# Nanobody variants against a gammaproteobacterial oxidoreductase-like domain-containing protein

Target, an oxidoreductase-like domain-containing protein from Gammaproteobacteria: MKPVRKSTTAAMSELIEQTRLVIPFDAPVASLCNGPCTGCSKKLLDFLDMELEDWESRLQQGEEPKLGDIQKLAKRCKKIYRVLEGNGLISDHLRSQTASGS

Starting nanobody, numbered sequentially along the chain: QLQLVETGGGLVKPGGSLRLSCVVSGFTLSISYMAWVRQAPGKELEWVSSIRPLFNITYYEDSVKGRFTISTDNAKNTLYLQMSSLKPEDTAVYYCARDSGGSRSRRHYYYHWGQGTQVTVSS

The predicted pose of the binder on its target:
């Protein structure tokens, strides 16, 4: 019988999973770069995708995140979400997600 | 230990209001995907509302839009469903549940449930 998985590992895993459902990592580049000043959305997506992959790898290797690691990543996910929302990249993505609700 | 405990149900007259609470433990509400579902006698489970607290994204079934409000208090690890303008057809056992969220290769499902709280709307 395995011990109950450490709550920080489970929490980090859930944070990563739910973030990948909300953030449009596979949005077409043309939709991310709608003018000379909006290229930051692609950089933010790439940065966050790399950070999530890093944590996925560390969890797979058995590393236990600290509570502070979860708090930092959650804050970053929320901040990036707000930027993407402000750039109009969220509502179309979420609309396509609601069609799978059952 | 993972637990979800619903409270706040009761008997209310049509047009009345109730606030359901779901106190969770053993997981972090703020980063979860949470749902309220209900089951009327002899009927199948019906999804009511969902929330992603981290992003403050809410979803409502059409028949409850404008009458029900889902929310969280993350400091208290508590999920709420504020119900108003209640109708007899809202009579059901209400459950809070964790939602997988689905993926391109998997259908979503509910995977941790509370015991439920009875809501009865009758004159």
């Amino acid at each position: 019988m395995k011990p109950v998985r450490k709550s920080t590992t489970a929490a980090m895993s859930e944070l990563i999973e739910q973030t990948r459902l909300v953030i449009p990592f596979d949005a077409p580049v043309a939709s991310l770069c709608n003018g000379p000043c909006t290229g930051c959305s692609k950089k933010l997506l790439d940065f966050l995708d790399m950070e999530l992959e890093d944590w996925e790898s560390r969890l797979q290797q058995g590393e236990e995140p600290k509570l502070g690691d979860i708090q930092k990543l959650a804050k970053r996910c929320k901040k990036i979400y707000r930027v993407l929302e402000g750039n109009g990249l969220i509502s179309d993505h979420l609309r396509s997600q609601t069609a799978s609700g059952s | 230990q993972l637990q979800l405990v619903e409270t706040g149900g009761g008997l209310v007259k049509p047009g009345g209001s109730l606030r359901l609470s779901c106190v969770v433990s053993g997981f972090t509400l703020s980063i979860s995907y949470m749902a309220w579902v209900r089951q009327a006698p002899g009927k199948e489970l019906e999804w009511v509302s969902s929330i992603r607290p981290l992003f403050n994204i809410t979803y409502y079934e059409d028949s409850v839009k404008g009458r029900f409000t889902i929310s969280t208090d993350n400091a208290k690890n508590t999920l709420y469903l504020q119900m108003s303008s209640l109708k007899p057809e809202d009579t059901a056992v209400y459950y809070c549940a964790r939602d997988s969220g689905g993926s391109r290769s998997r259908r979503h499902y509910y995977y941790h449930w509370g015991q439920g709280t009875q809501v009865t709307v009758s004159s």

None of these binders has been made or assayed; all structures and binding effects are predictions.

## 1. Positions 31 and 57

Ile31→Phe + Ile57→Phe is predicted to diminish binding severely. In the starting nanobody, Ile31 of CDR1 rests against target Ala11 and Leu15, while Ile57 of CDR2 meets target Val22, Tyr81 and Leu94. The variant cannot be placed reliably, suggesting that at least one of these hydrophobic patches lacks room for a ring. The starting design remains the current lead.

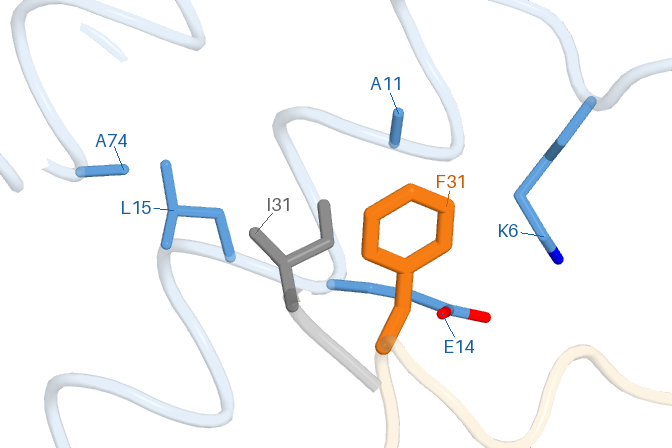
Ile31→Phe, with the old side chain gray, the new one orange and target residues, including Ala11 and Leu15, blue. In every panel, a dashed line is a polar contact in that particular model; the text follows the consensus of the predictions, so the two can differ.

## 2. Positions 28 and 107

With Thr28→Ile + Arg107→Glu, computed binding goes up, and this variant becomes the current lead. In CDR1, Thr28 only grazes target Ala11, whereas isoleucine also brushes Leu67 and Ile70, plausibly suiting these nonpolar neighbours. Residue 107 in CDR3 has no lasting contact in either form.

The nanobody also repositions: target Gln18 exchanges its hydrogen bond with binder Arg52 for one with the Ile31 backbone, and packs against binder Phe55. Arg52 loosens from target Val22. Neither mutation can be credited alone.

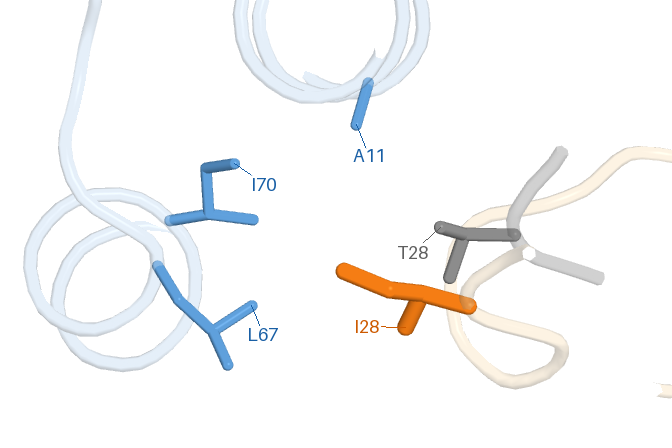
Thr28→Ile beside target Ala11, Leu67 and Ile70.

## 3. Positions 52, 55, 100 and 110

Arg52→Tyr + Phe55→Arg + Ser100→Thr + Tyr110→Phe brings a large predicted loss. In the current lead, Phe55 of CDR2 nestles among target Gln18, Thr19, Val22, Cys77 and Tyr81. Binder Arg52 touches the target lightly, and Ser100 and Tyr110 make no persistent contact. No dependable complex emerges for the variant; putting a charge into the largely nonpolar Phe55 site is a likely cause.

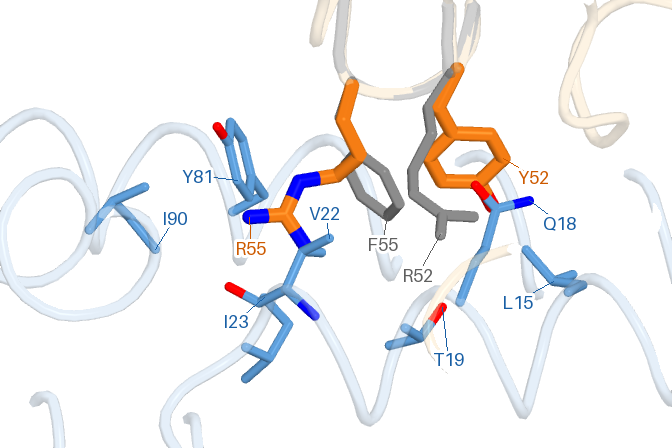
Phe55→Arg and Arg52→Tyr overlaid on the earlier pose, near target Gln18, Val22 and Tyr81.

## 4. Positions 55 and 111

Predicted affinity is far lower for Phe55→Leu + Tyr111→Arg. Leucine removes the ring that lies against target Val22, Cys77 and Tyr81, while arginine replaces a CDR3 tyrosine that skims target Glu14. Lost aromatic packing may be responsible, but the variant's binding geometry is uncertain and the two effects cannot be separated.

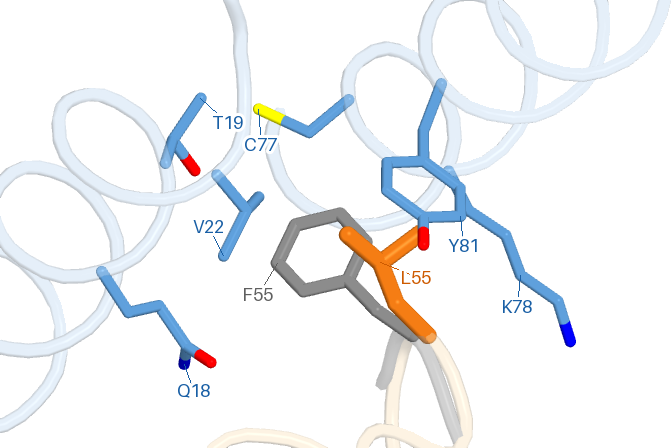
Phe55→Leu superimposed on the earlier pose, among target Val22, Cys77 and Tyr81.

## 5. Positions 32 and 103

Ser32→Asp + Ser103→Phe is predicted to be highly damaging. Ser32 in CDR1 has no stable partner. In an altered pose, aspartate forms a salt bridge with target Lys6 but sits near the like-charged Glu14, and binder Arg98 approaches that same lysine. These repulsions may outweigh the new bridge. In CDR3, Phe103 loses serine's faint contact with target Leu21.

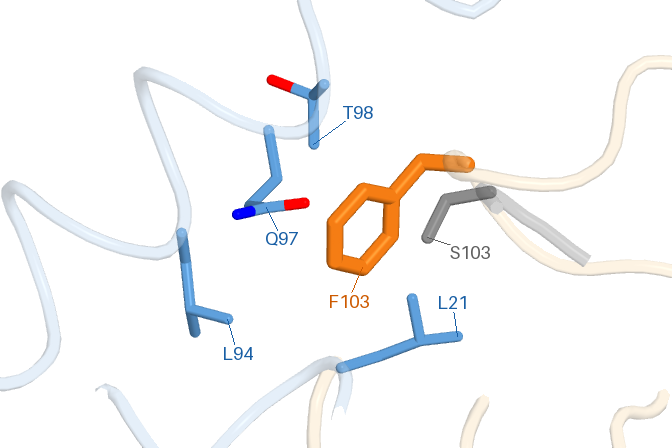
Ser103→Phe with target Leu21, Leu94, Gln97 and Thr98.

## 6. Position 32

Ser32→Ile alone sends computed binding sharply down. Unlike serine, isoleucine grazes target Glu14, and the nanobody moves. Target Gln18 returns to hydrogen bonding with binder Arg52, giving up the Ile31 backbone bond and its packing with Phe55. Together with the aspartate variant, this suggests that position 32 needs a small, neutral residue.

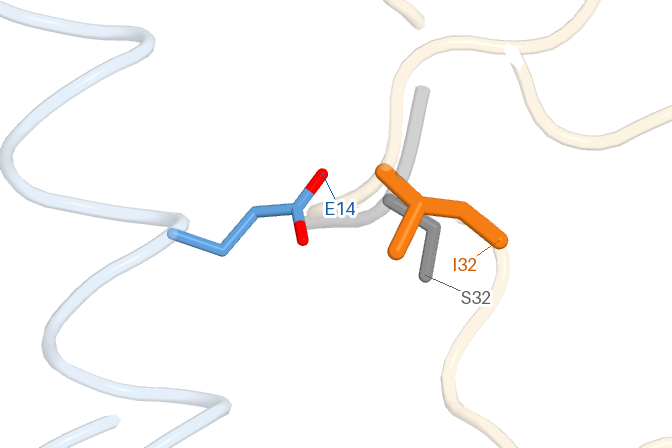
Ser32→Ile next to target Glu14.

## 7. Positions 28, 52, 57 and 111

A large predicted loss follows Ile28→Tyr + Arg52→His + Ile57→Tyr + Tyr111→Arg. Of the replaced residues, only Ile57 is closely packed, against target Val22, Tyr81 and Leu94. The variant finds no convincing orientation. As in the first variant, a ring at 57 may be too bulky, although other mutations accompany it both times.

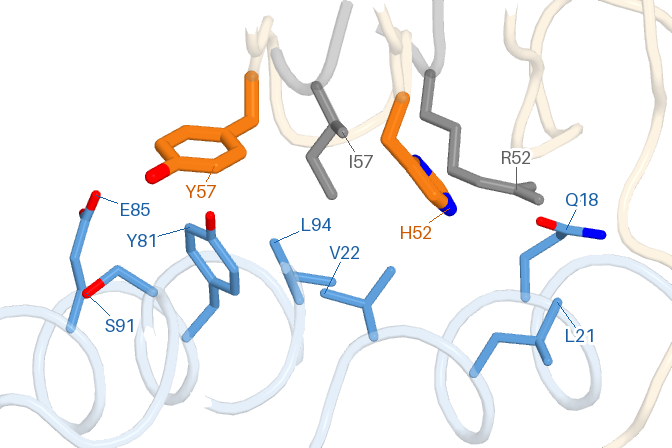
Ile57→Tyr and Arg52→His with target Gln18, Val22, Tyr81 and Leu94.

## 8. Position 103

Ser103→Asn leaves predicted affinity essentially unchanged. The light contact between this CDR3 serine and target Leu21 disappears, so it probably contributes little. The current lead keeps serine.

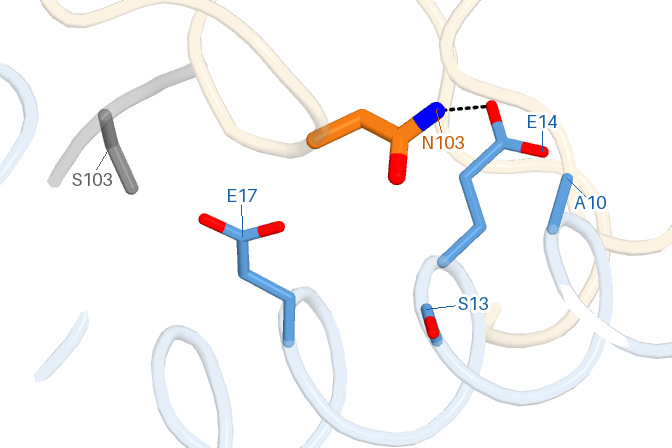
Ser103→Asn, with the old binder overlaid on the new pose, alongside target Ser13, Glu14 and Glu17.

## 9. Position 55

Phe55→Met is predicted to diminish binding. Methionine still lies against target Val22, Cys77 and Tyr81, but no longer against Gln18 and Thr19. The pose changes, with binder Arg52 regaining target Val22 and replacing the Ile31 backbone as the hydrogen-bond partner of Gln18. A flexible hydrophobic chain apparently substitutes only partly for the broad, rigid ring.

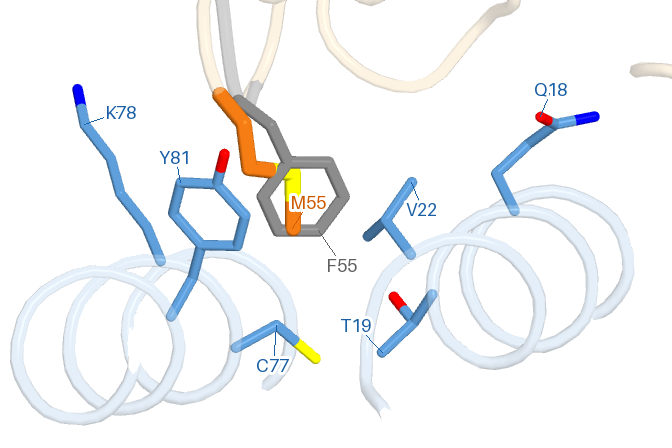
Phe55→Met among target Gln18, Thr19, Val22, Cys77 and Tyr81.

## 10. Positions 52, 54, 57 and 104

Computed binding falls steeply with Arg52→Val + Leu54→Phe + Ile57→Tyr + Arg104→Tyr. In the current lead, Leu54 of CDR2 leans on target Ala74 and Lys78, Ile57 occupies its hydrophobic patch, and Arg104 of CDR3 covers target Leu21. Enlarging two packed CDR2 residues could crowd the interface, but without a trustworthy model of the complex this remains conjecture.

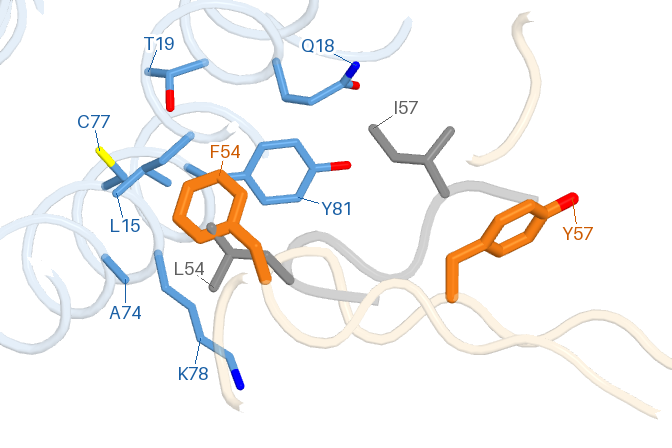
Leu54→Phe and Ile57→Tyr with target Ala74, Lys78 and Tyr81.

## 11. Position 99

Asp99→Leu is predicted to boost binding and is carried into the current lead. Both side chains only skim target Glu14, but the nanobody resettles and its Gly101 backbone gains a hydrogen bond to that glutamate. Removing a negative charge plausibly lets CDR3 approach this acidic stretch of helix.

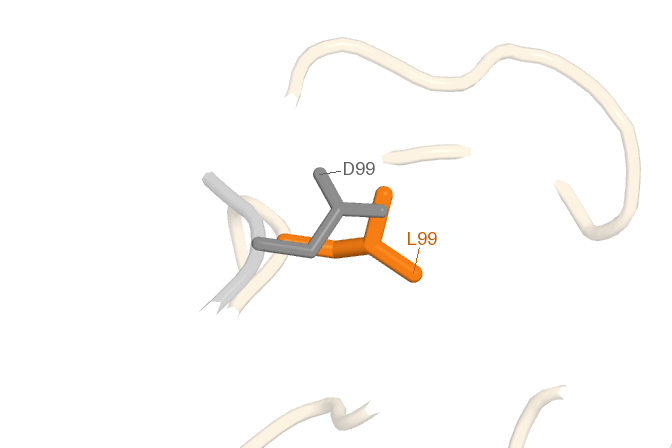
Asp99→Leu, with no target residue near enough to be drawn.

## 12. Positions 52 and 105

For Arg52→Tyr + Ser105→Arg, predicted affinity is much lower. Arg52 rests on target Val22, whereas tyrosine lies against Glu14, Leu15 and Gln18 in a rearranged complex. Binder Ile28 gains packing with target Leu67, but Ile31 loses target Ala11 and its backbone bond to Gln18, and Phe55 leaves target Lys78. Residue 105 loses marginal contacts with target Gln97 and Thr98. The tyrosine may win its contacts by displacing more valuable ones.

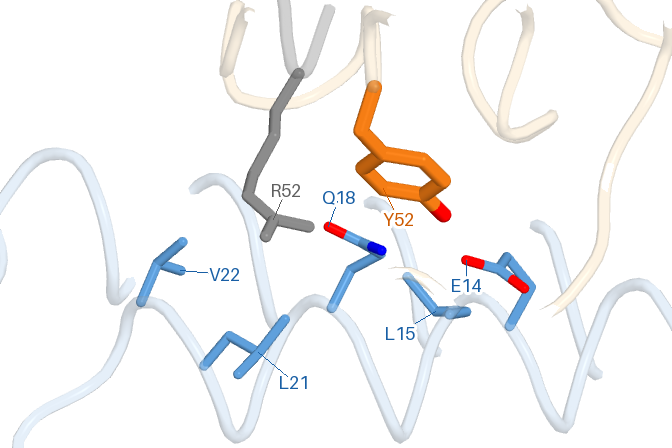
Arg52→Tyr with target Glu14, Leu15, Gln18 and Val22.

## 13. Position 102

Gly102→Thr gives a predicted loss. This CDR3 glycine lightly touches target Glu17 and Leu21, while threonine presses against Glu17. Target Glu14 gains a salt bridge with binder Arg98 but loses its hydrogen bond to the Gly101 backbone. A β-branched residue may restrict the loop more than the added contacts repay.

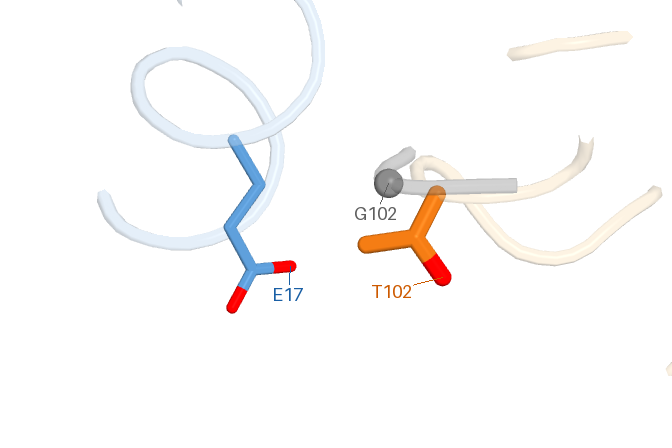
Gly102→Thr beside target Glu17.

## 14. Positions 100, 101, 104 and 109

Ser100→Pro + Gly101→Pro + Arg104→Ser + Tyr109→Gly is predicted to be advantageous and becomes the current lead. Pro101 cannot donate glycine's backbone hydrogen bond, but its ring lies against target Glu14 and Glu17, and binder Arg98 forms a salt bridge with Glu14. Pro100 gives up serine's slight contacts with those glutamates, Ser104 leaves target Leu21, and residue 109 stays unengaged. The prolines may stiffen CDR3 in a useful shape, though their contribution is not isolated.

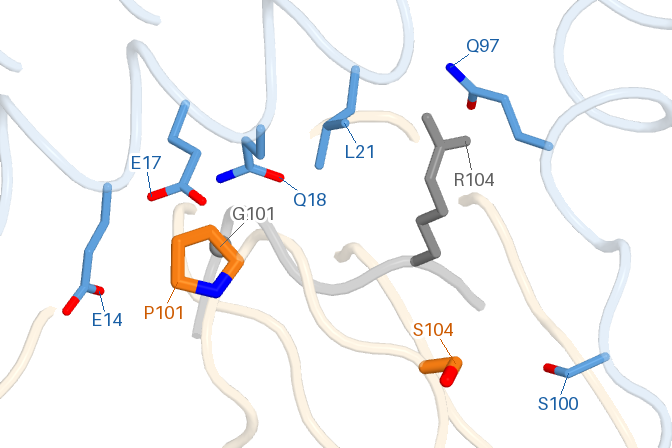
Gly101→Pro and Arg104→Ser with target Glu14, Glu17 and Leu21.

## 15. Positions 100, 101, 105 and 107

With Pro100→Arg + Pro101→Gly + Ser105→Gly + Glu107→Arg, computed binding goes down. The packing of Pro101 against target Glu14 and Glu17 gives way to glancing contacts with Glu17, Gln18 and Leu21. The other mutated positions have no steady partners before or after. Lost packing and a floppier CDR3 are both reasonable explanations.

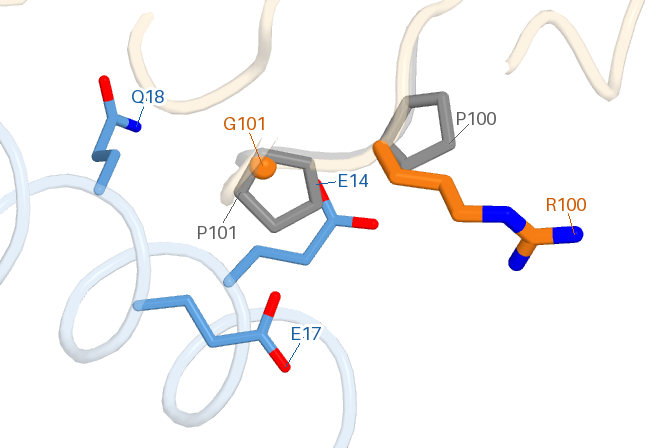
Pro101→Gly and Pro100→Arg near target Glu14, Glu17 and Gln18.

## 16. Positions 56, 102, 108 and 111

Asn56→Gly + Gly102→Ser + His108→Gly + Tyr111→Asp is predicted to be tolerated, with no clear change, and is not retained. Residues 56 and 108 stay out of contact, and Ser102 brushes target Glu17 and Leu21 as glycine does. Target Glu14 loses both its light contact with binder residue 111 and its salt bridge with Arg98, suggesting that neither is essential.

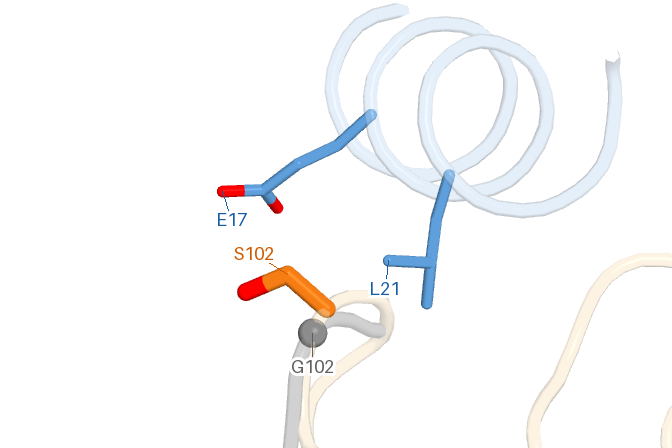
Gly102→Ser with target Glu17 and Leu21.

## The resulting design and what the predictions favor

The best design is variant 14, with far higher predicted affinity than the start and a confidently modelled interface. It carries Thr28→Ile + Asp99→Leu + Ser100→Pro + Gly101→Pro + Arg104→Ser + Arg107→Glu + Tyr109→Gly.

Final sequence: QLQLVETGGGLVKPGGSLRLSCVVSGFILSISYMAWVRQAPGKELEWVSSIRPLFNITYYEDSVKGRFTISTDNAKNTLYLQMSSLKPEDTAVYYCARLPPGSSSREHGYYHWGQGTQVTVSS

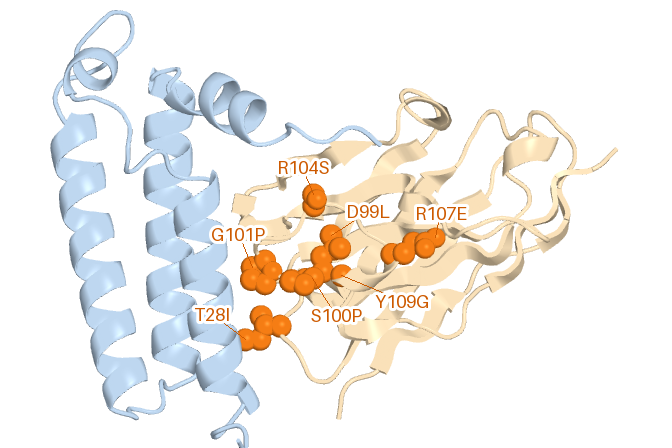
The final complex, with the target pale blue, the binder pale orange and side chains that differ from the start as orange spheres.

The predictions favor keeping the hydrophobic contacts with the target's helices: aromatic Phe55 against target Gln18, Val22, Cys77 and Tyr81, supported by aliphatic Leu54 and Ile57, with Tyr59 reaching target Thr98. In CDR1, they favor a small Ser32 and an Ile31 that covers target Ala11 and Leu15 while its backbone bonds to Gln18. In CDR3, facing target Glu14 and Glu17, they favor leucine over aspartate at 99, probably proline at 101, and glycine or serine at 102; the Arg98 salt bridge appears optional.

They disfavor replacing Phe55, enlarging Ser32 and placing threonine at 102. Rings at 31, 52, 54 and 57 also look risky, although each appears only alongside other mutations.